Nanobody variants against a subtilisin inhibitor-like protein

The target is a subtilisin inhibitor-like protein from Allokutzneria.

Target sequence: MTTPRALFTATVAAVAAATVLSAPATAADKDTTLELMLVHGDQVRRTTLTCQPHGGTHPDAVAACADLQQAQGNFAKLPGVKDKTCTMEYNPVDAKAMGTWRGVPVEFNRHFGNPCTLNAETGPVFRF

Starting nanobody, numbered sequentially like the target: QVQLQESGGGLVQPGGSLRLSCAASGFTFSDYSMNWVRQAPGEGREWVSSILAMGGRTYYADSVKGRFTIARDNVKNTLYLLMDSLKSDDTAVYYCARTEPGVTPGAEGGVSWGQGTQVTVSS

The predicted pose of the binder on its target:
């Protein structure tokens, strides 16, 4: 009677080398740097906004960055100001933005009939 | 009806060059930011480059900066990507994309896509 000897097969678990040092500069982790502009009659107002960290010349970068975060960088989906009611007064203002949100470019240019509707739709982002 | 049609892809050796084109119709081309986005096999979409409508400002992903050049011809309604010093990592389907105002090229909505053109970099 011959007893079969089991061969020990060493299973080499291939440890997938994680390239943990190759990924920190993704679009999601990159800077948010925006140039914002309001054109109201003959007046032009400009400001800069950065997020994470919040900053620039914007007077309320904390609130502006929070709203941009909620909208995931989409200016058309800014939360604005809830329950705001505006008249149809014609007092036009143009709002413009250009730059990057988390390293990815964004461009916005919209006409508003008056400052009330601008504020209602864009909140702190265009409050400067 | 927005139409975007890419061309100029193909097989190229490492270090080679290609020029991609995207013919646009059905919208006022000069009013929109235009983008190149690529997708390698088994991976998600990766933003490559953008050219804005306002002032024609250009942006590049770090992985292609210094090697790729985005350009547009607003008379011919055509977007270009000039690709130099190609690497195997550049192998992907390249898509032309139009973004609505205020929308980033990675957004879930507000992006119009072409059919894509294959670029293969292989020795």
């Amino acid at each position: 009677m011959t007893t079969p000897r089991a061969l020990f097969t060493a299973t080499v678990a291939a440890v997938a080398a994680a390239t943990v040092l190759s990924a920190p500069a993704t679009a999601a982790d990159k800077d948010t740097t925006l140039e914002l502009m309001l054109v109201h009659g003959d007046q032009v107002r400009r400001t800069t906004l950065t997020c994470q960290p919040h900053g620039g010349t914007h007077p309320d970068a904390v609130a502006a960055c929070a709203d941009l975060q909620q909208a995931q960088g989409n200016f058309a989906k800014l939360p604005g100001v809830k329950d705001k009611t505006c008249t149809m007064e014609y007092n036009p203002v143009d709002a413009k933005a250009m730059g990057t949100w988390r390293g990815v470019p964004v461009e916005f240019n919209r006409h508003f009939g008056n400052p009330c509707t601008l504020n209602a739709e864009t909140g702190p982002v265009f409050r400067f | 009806q927005v139409q975007l049609q890419e061309s100029g892809g193909g097989l190229v050796q490492p270090g080679g060059s290609l020029r991609l084109s995207c013919a646009a119709s059905g919208f006022t081309f000069s009013d929109y930011s235009m983008n190149w986005v690529r997708q390698a096999p088994g991976e998600g979409r990766e933003w490559v480059s953008s050219i804005l409508a306002m002032g024609g400002r250009t942006y590049y992903a770090d992985s292609v900066k210094g090697r790729f050049t985005i350009a547009r011809d607003n008379v011919k309604n055509t977007l270009y990507l000039l690709m130099d010093s190609l690497k195997s990592d550049d192998t992907a389907v390249y898509y032309c994309a139009r973004t609505e105002p205020g929308v980033t090229p990675g957004a879930e909505g507000g992006v119009s896509w072409g059919q894509g053109t294959q670029v293969t970099v292989s020795s």

All structures and binding effects described here are predicted by computation, and none is measured in the laboratory.

1. What happens with A to N at position 53 in the nanobody's CDR2, where alanine makes a backbone hydrogen bond to target E107? Predicted affinity is lower, so the starting design remains the current lead. The variant has no reliable modelled pose, but the larger side chain may disturb the loop beside E107.

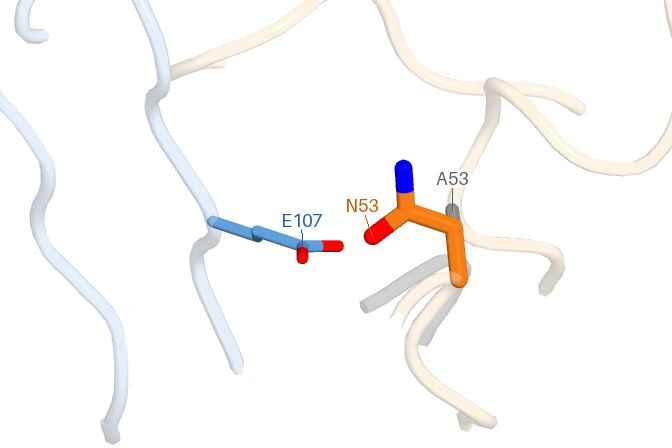
A to N at position 53 is shown near target E107, with the old side chain gray, the new one orange and the target blue. These views use one predicted model apiece and draw its polar contacts as dashes; the discussion ignores those that don't recur across predictions.

2. In CDR3, binder P105 rests against target V104, so what does P to A at position 105 do? It is predicted to improve binding, and the variant becomes the current lead. Alanine only grazes target V104 and P105, and binder L52 loses its packing on target M98. These contacts do not explain the gain, though removing the proline ring may let CDR3 settle more comfortably.

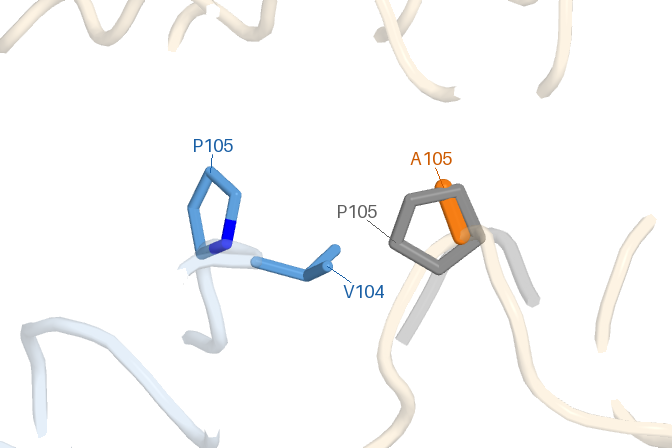
P to A at binder position 105 is shown with target V104 and P105.

3. How about Y to H at position 59 in CDR2, with V to I at position 103 in CDR3? The tyrosine lies against target T100 and P105, while the valine brushes target N74, P105 and V106. Predicted affinity is far lower, and the pair is dropped. No trustworthy pose emerges. Histidine offers less surface to lay against a proline, which may matter, but either mutation could be responsible.

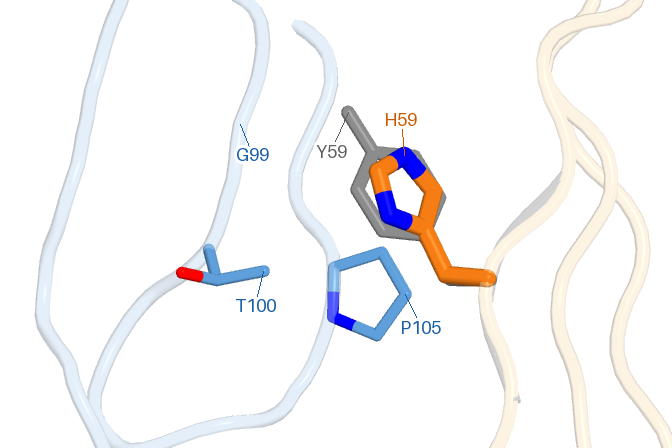
Y to H at position 59 is overlaid on the earlier pose, beside target G99, T100 and P105.

4. What follows from M to I at position 54 in CDR2 and T to N at position 104 in CDR3? The methionine touches target M98 and E107, with a backbone hydrogen bond to the latter, and the threonine sits against target W101, V104 and V106. This step is predicted to destabilize the complex greatly and is set aside. The new contacts are uncertain. Branched isoleucine may fit less well than flexible methionine, or asparagine may suit the nonpolar patch poorly.

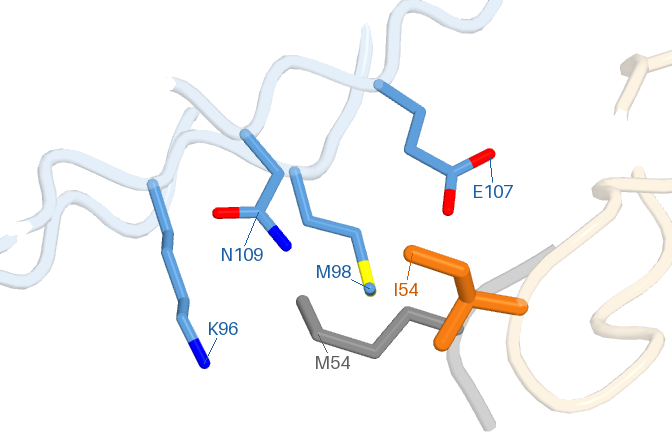
M to I at position 54 is shown among target K96, M98, E107 and N109.

5. Binder G102 in CDR3 forms backbone-to-backbone hydrogen bonds with target F75 and E107, and binder T104 contacts target W101, V104 and V106. What comes of G to E at position 102 with T to S at position 104? The pair is predicted to impair binding severely, and the current lead stands. Without a dependable pose, we can only infer that glutamate crowds a close backbone approach near acidic E107, or that threonine's methyl group is missed.

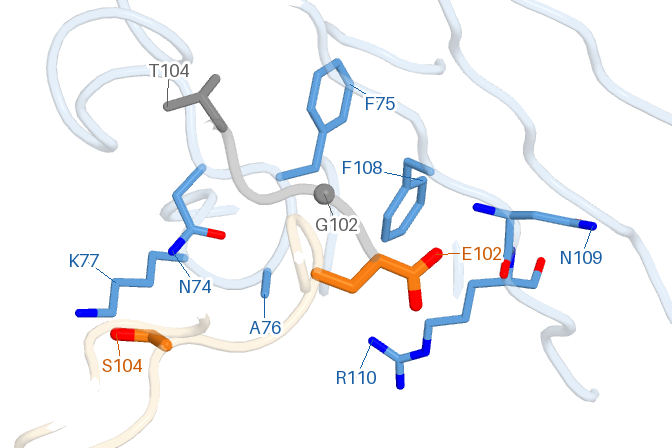
G to E at position 102 and T to S at position 104 are overlaid on the earlier pose, near target N74 to K77 and F108 to R110.

6. What about R to N at position 57, a CDR2 arginine that forms a salt bridge with target E35 and leans on target M98? Predicted affinity is much lower, so arginine stays. The variant cannot be placed with confidence. Short, neutral asparagine probably supplies neither the charge for E35 nor the long flank for M98.

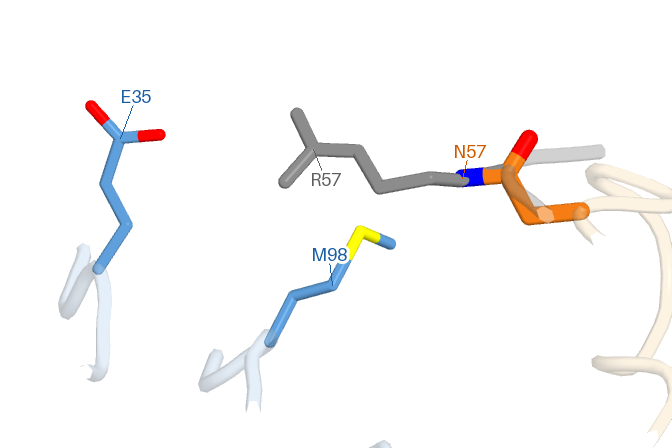
R to N at position 57 is shown with target E35 and M98.

7. Binder S33 in CDR1 hydrogen-bonds to target E107, and binder Y59 covers target T100 and P105. How does S to K at position 33 fare alongside Y to F at position 59? Together they are predicted to destabilize the complex strongly, and neither is kept. The binding geometry is unresolved. Lysine may be too long despite its complementary charge, or the tyrosine hydroxyl may matter.

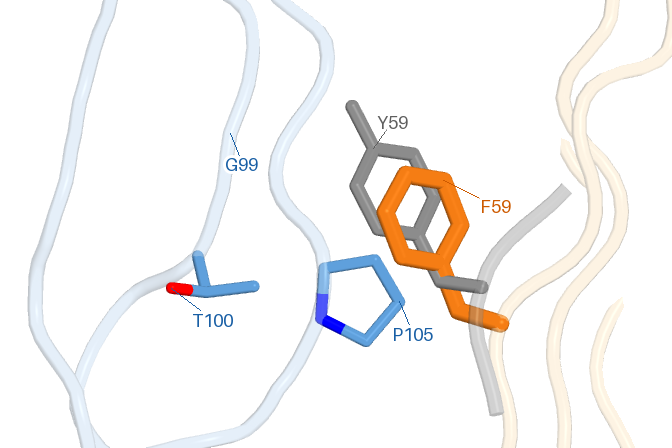
Y to F at position 59 is shown beside target G99, T100 and P105.

8. What if A to K at position 53 accompanies G to T at position 102? Both original residues make backbone hydrogen bonds to target E107, and the glycine also bonds to target F75. Predicted affinity is far lower, leaving the current lead unchanged. No clear pose separates the two effects, but larger side chains could obstruct these close backbone contacts.

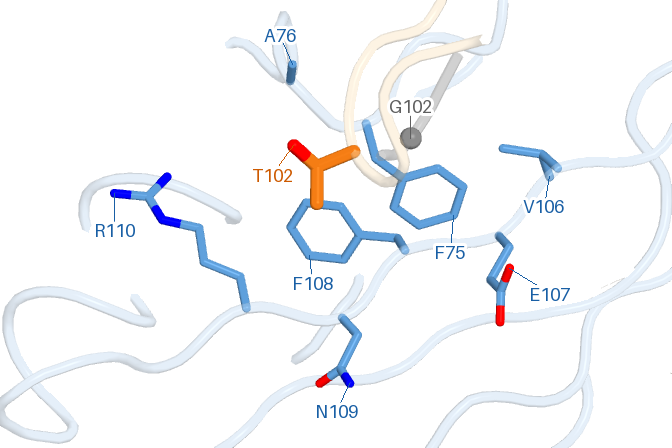
G to T at position 102 is overlaid on the earlier pose, near target F75, A76 and V106 to R110.

9. Binder V103 makes only light contact with target N74, P105 and V106, so what is the effect of V to P at position 103? It is predicted to impair binding greatly, and valine is retained. The new arrangement is uncertain. Proline restricts the backbone and removes an amide hydrogen, which could distort the loop next to binder G102 and its hydrogen bonds.

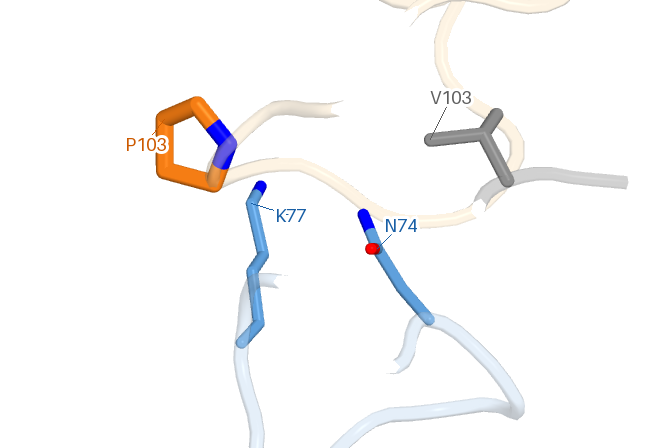
V to P at position 103 is overlaid on the earlier pose, with target N74 and K77.

10. In CDR2, binder L52 lies against target E107. How does the complex respond to L to N at position 52? Predicted affinity is much lower, and the mutation is discarded. There is no reliable pose to inspect. A polar side chain might seem a natural neighbour for glutamate, but glutamate also has a hydrocarbon stem, which leucine probably covers better.

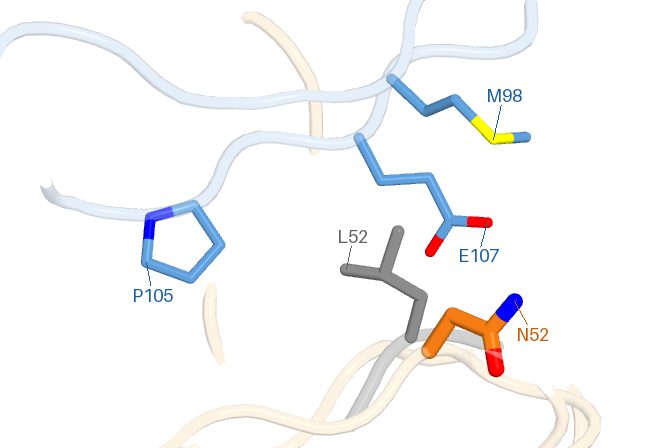
L to N at position 52 is overlaid on the earlier pose, beside target M98, P105 and E107.

11. What do we get from S to A at position 33 and G to L at position 55? The serine hydrogen-bonds to target E107, while the CDR2 glycine has no consistent target contact. Predicted affinity is far higher, and both mutations enter the current lead. Binder A33 gives up the hydrogen bond and scarcely reaches E107, whereas binder L55 now packs against target M98. Added hydrophobic contact is a plausible reason, although neither mutation is tested alone.

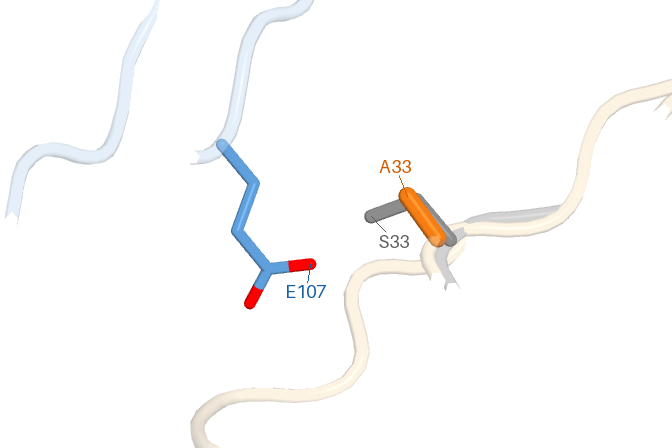
S to A at position 33 is shown next to target E107.

12. Binder S50 in CDR2 sits against target P105, and binder V103 skims target N74, P105 and V106. Where does S to Y at position 50 with V to L at position 103 take us? The combination is predicted to destabilize the complex severely and is not carried forward. Its pose is in doubt. Both side chains grow, so crowding around target P105 is a reasonable guess.

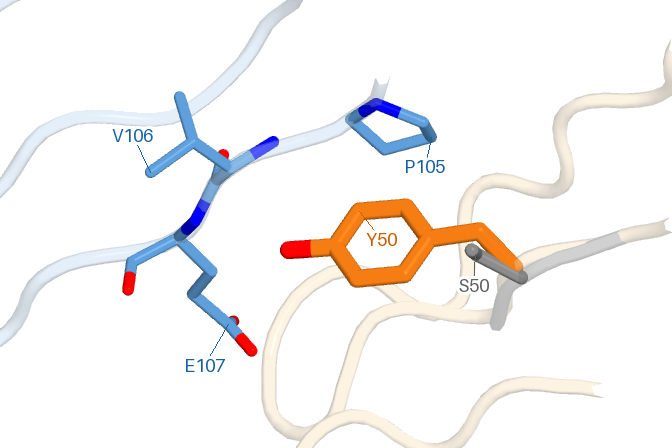
S to Y at position 50 is overlaid on the earlier pose, with target P105, V106 and E107.

13. And what of S to N at position 50 alone, at that same contact with target P105? Predicted affinity is again far lower, so serine stays. No convincing pose is found here either. Since both asparagine and tyrosine are larger than serine, the two steps suggest that there is little spare room at this spot.

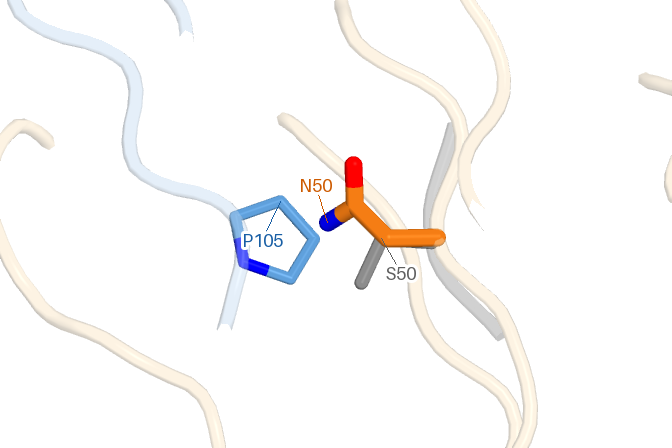
S to N at position 50 is shown against target P105.

14. How does CDR3 take T to Q at position 104 together with G to E at position 109? In the current lead, the threonine touches target V104 and V106, and the glycine has no lasting partner on the target. This step is predicted to stabilize the complex, and both mutations are kept. Binder Q104 packs against target W101 and V104 and hydrogen-bonds to their backbones, while binder E109 forms a salt bridge with target K77. Glutamine's longer reach and the new charge pair may both contribute.

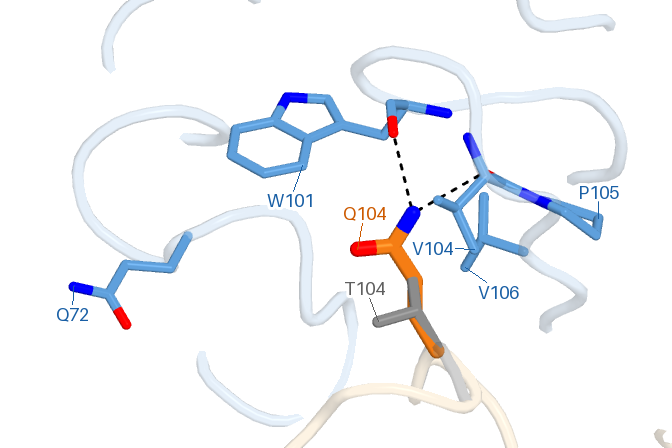
T to Q at position 104 is shown with the old binder laid onto the new pose, near target Q72, W101 and V104 to V106.

15. Binder A33 only grazes target E107, while binder M54 now spans target K96, M98, E107 and N109 and keeps its backbone bond to E107. What happens with A to Q at position 33 and M to Y at position 54? Predicted affinity is lower, and the current lead holds. Glutamine gains a hydrogen bond to the E107 backbone. Tyrosine preserves its own backbone bond but packs only against M98, which binder L55 and R57 cease to cover. The lost packing seems to outweigh the added bond.

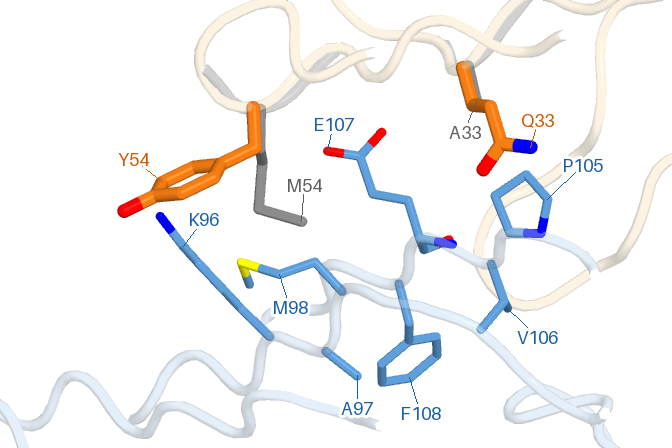
M to Y at position 54 and A to Q at position 33 are shown with target K96 to M98 and P105 to F108.

16. What should we expect from L to R at position 52 and V to Y at position 103? The leucine rests on target E107, and the valine lightly touches target N74 and V106. The pair is predicted to impair binding greatly and is dropped. With no secure pose, there is no evidence for an arginine salt bridge to E107. Lost nonpolar packing at 52 or excess bulk at 103 could account for the result.

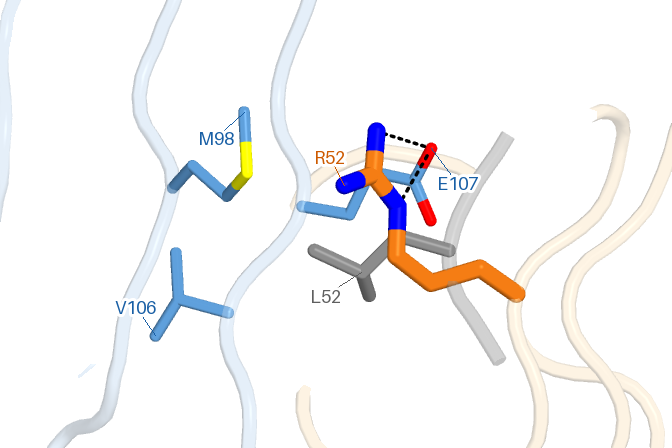
L to R at position 52 is shown near target M98, V106 and E107.

17. Binder A53 and M54 both make backbone hydrogen bonds to target E107, and the methionine lies across target K96, M98, E107 and N109. How do A to K at position 53 and M to I at position 54 behave together? Predicted affinity is far lower, so neither is adopted. Both backbone bonds survive, but isoleucine reaches only M98 and E107. Binder L52 gains packing on M98 as binder L55 loses it. Reduced coverage of the target strands may be the cause, though lysine could carry its own cost.

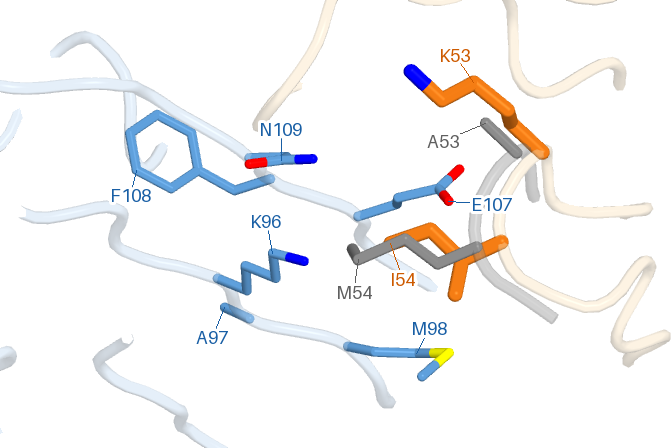
M to I at position 54 and A to K at position 53 are shown with target K96 to M98 and E107 to N109.

18. What results from G to K at position 102 with Q to V at position 104? The glycine pairs with the backbones of target F75 and E107, and the glutamine both touches and hydrogen-bonds to target W101 and V104. This step is predicted to destabilize the complex greatly, and the current lead remains. The variant's placement is unreliable. Valine cannot make glutamine's side-chain hydrogen bonds, and lysine may not fit where glycine does.

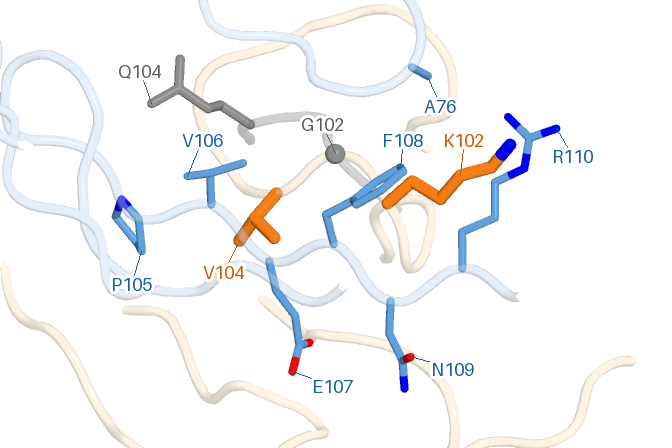
Q to V at position 104 and G to K at position 102 are overlaid on the earlier pose, near target A76 and P105 to R110.

The best design overall comes from step 14, with a confidently modelled interface and far higher predicted affinity than the start. It carries S to A at position 33, G to L at position 55, T to Q at position 104, P to A at position 105 and G to E at position 109.

Its sequence: QVQLQESGGGLVQPGGSLRLSCAASGFTFSDYAMNWVRQAPGEGREWVSSILAMLGRTYYADSVKGRFTIARDNVKNTLYLLMDSLKSDDTAVYYCARTEPGVQAGAEEGVSWGQGTQVTVSS

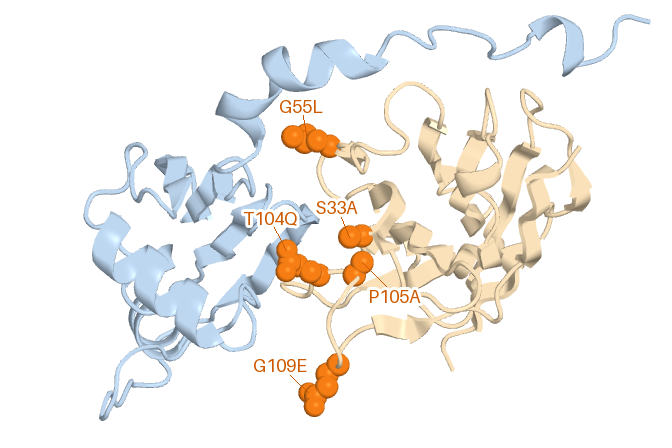
The whole final complex is shown with the target pale blue, the binder pale orange and the side chains that differ from the start as orange spheres.

What, then, does this target want from a binder? The predictions favor close backbone contact with target E107 through binder A53, M54 and G102, surrounded by nonpolar packing. Binder L52, flexible M54 and L55 cover the strand surface around target M98 and E107, while framework W47, small S50 and aromatic Y59 gather around target P105. In CDR3, they favor alanine over proline at 105, and the best design has a glutamine at 104 that reaches the target backbone. Its charges pair binder R57 with target E35 and binder E109 with target K77.

The predictions argue against asparagine at binder positions 50, 52, 53 and 57, and against proline at 103. They also favor keeping a small residue at 33, methionine at 54, tyrosine at 59 and glycine at 102, although that evidence comes only from paired mutations.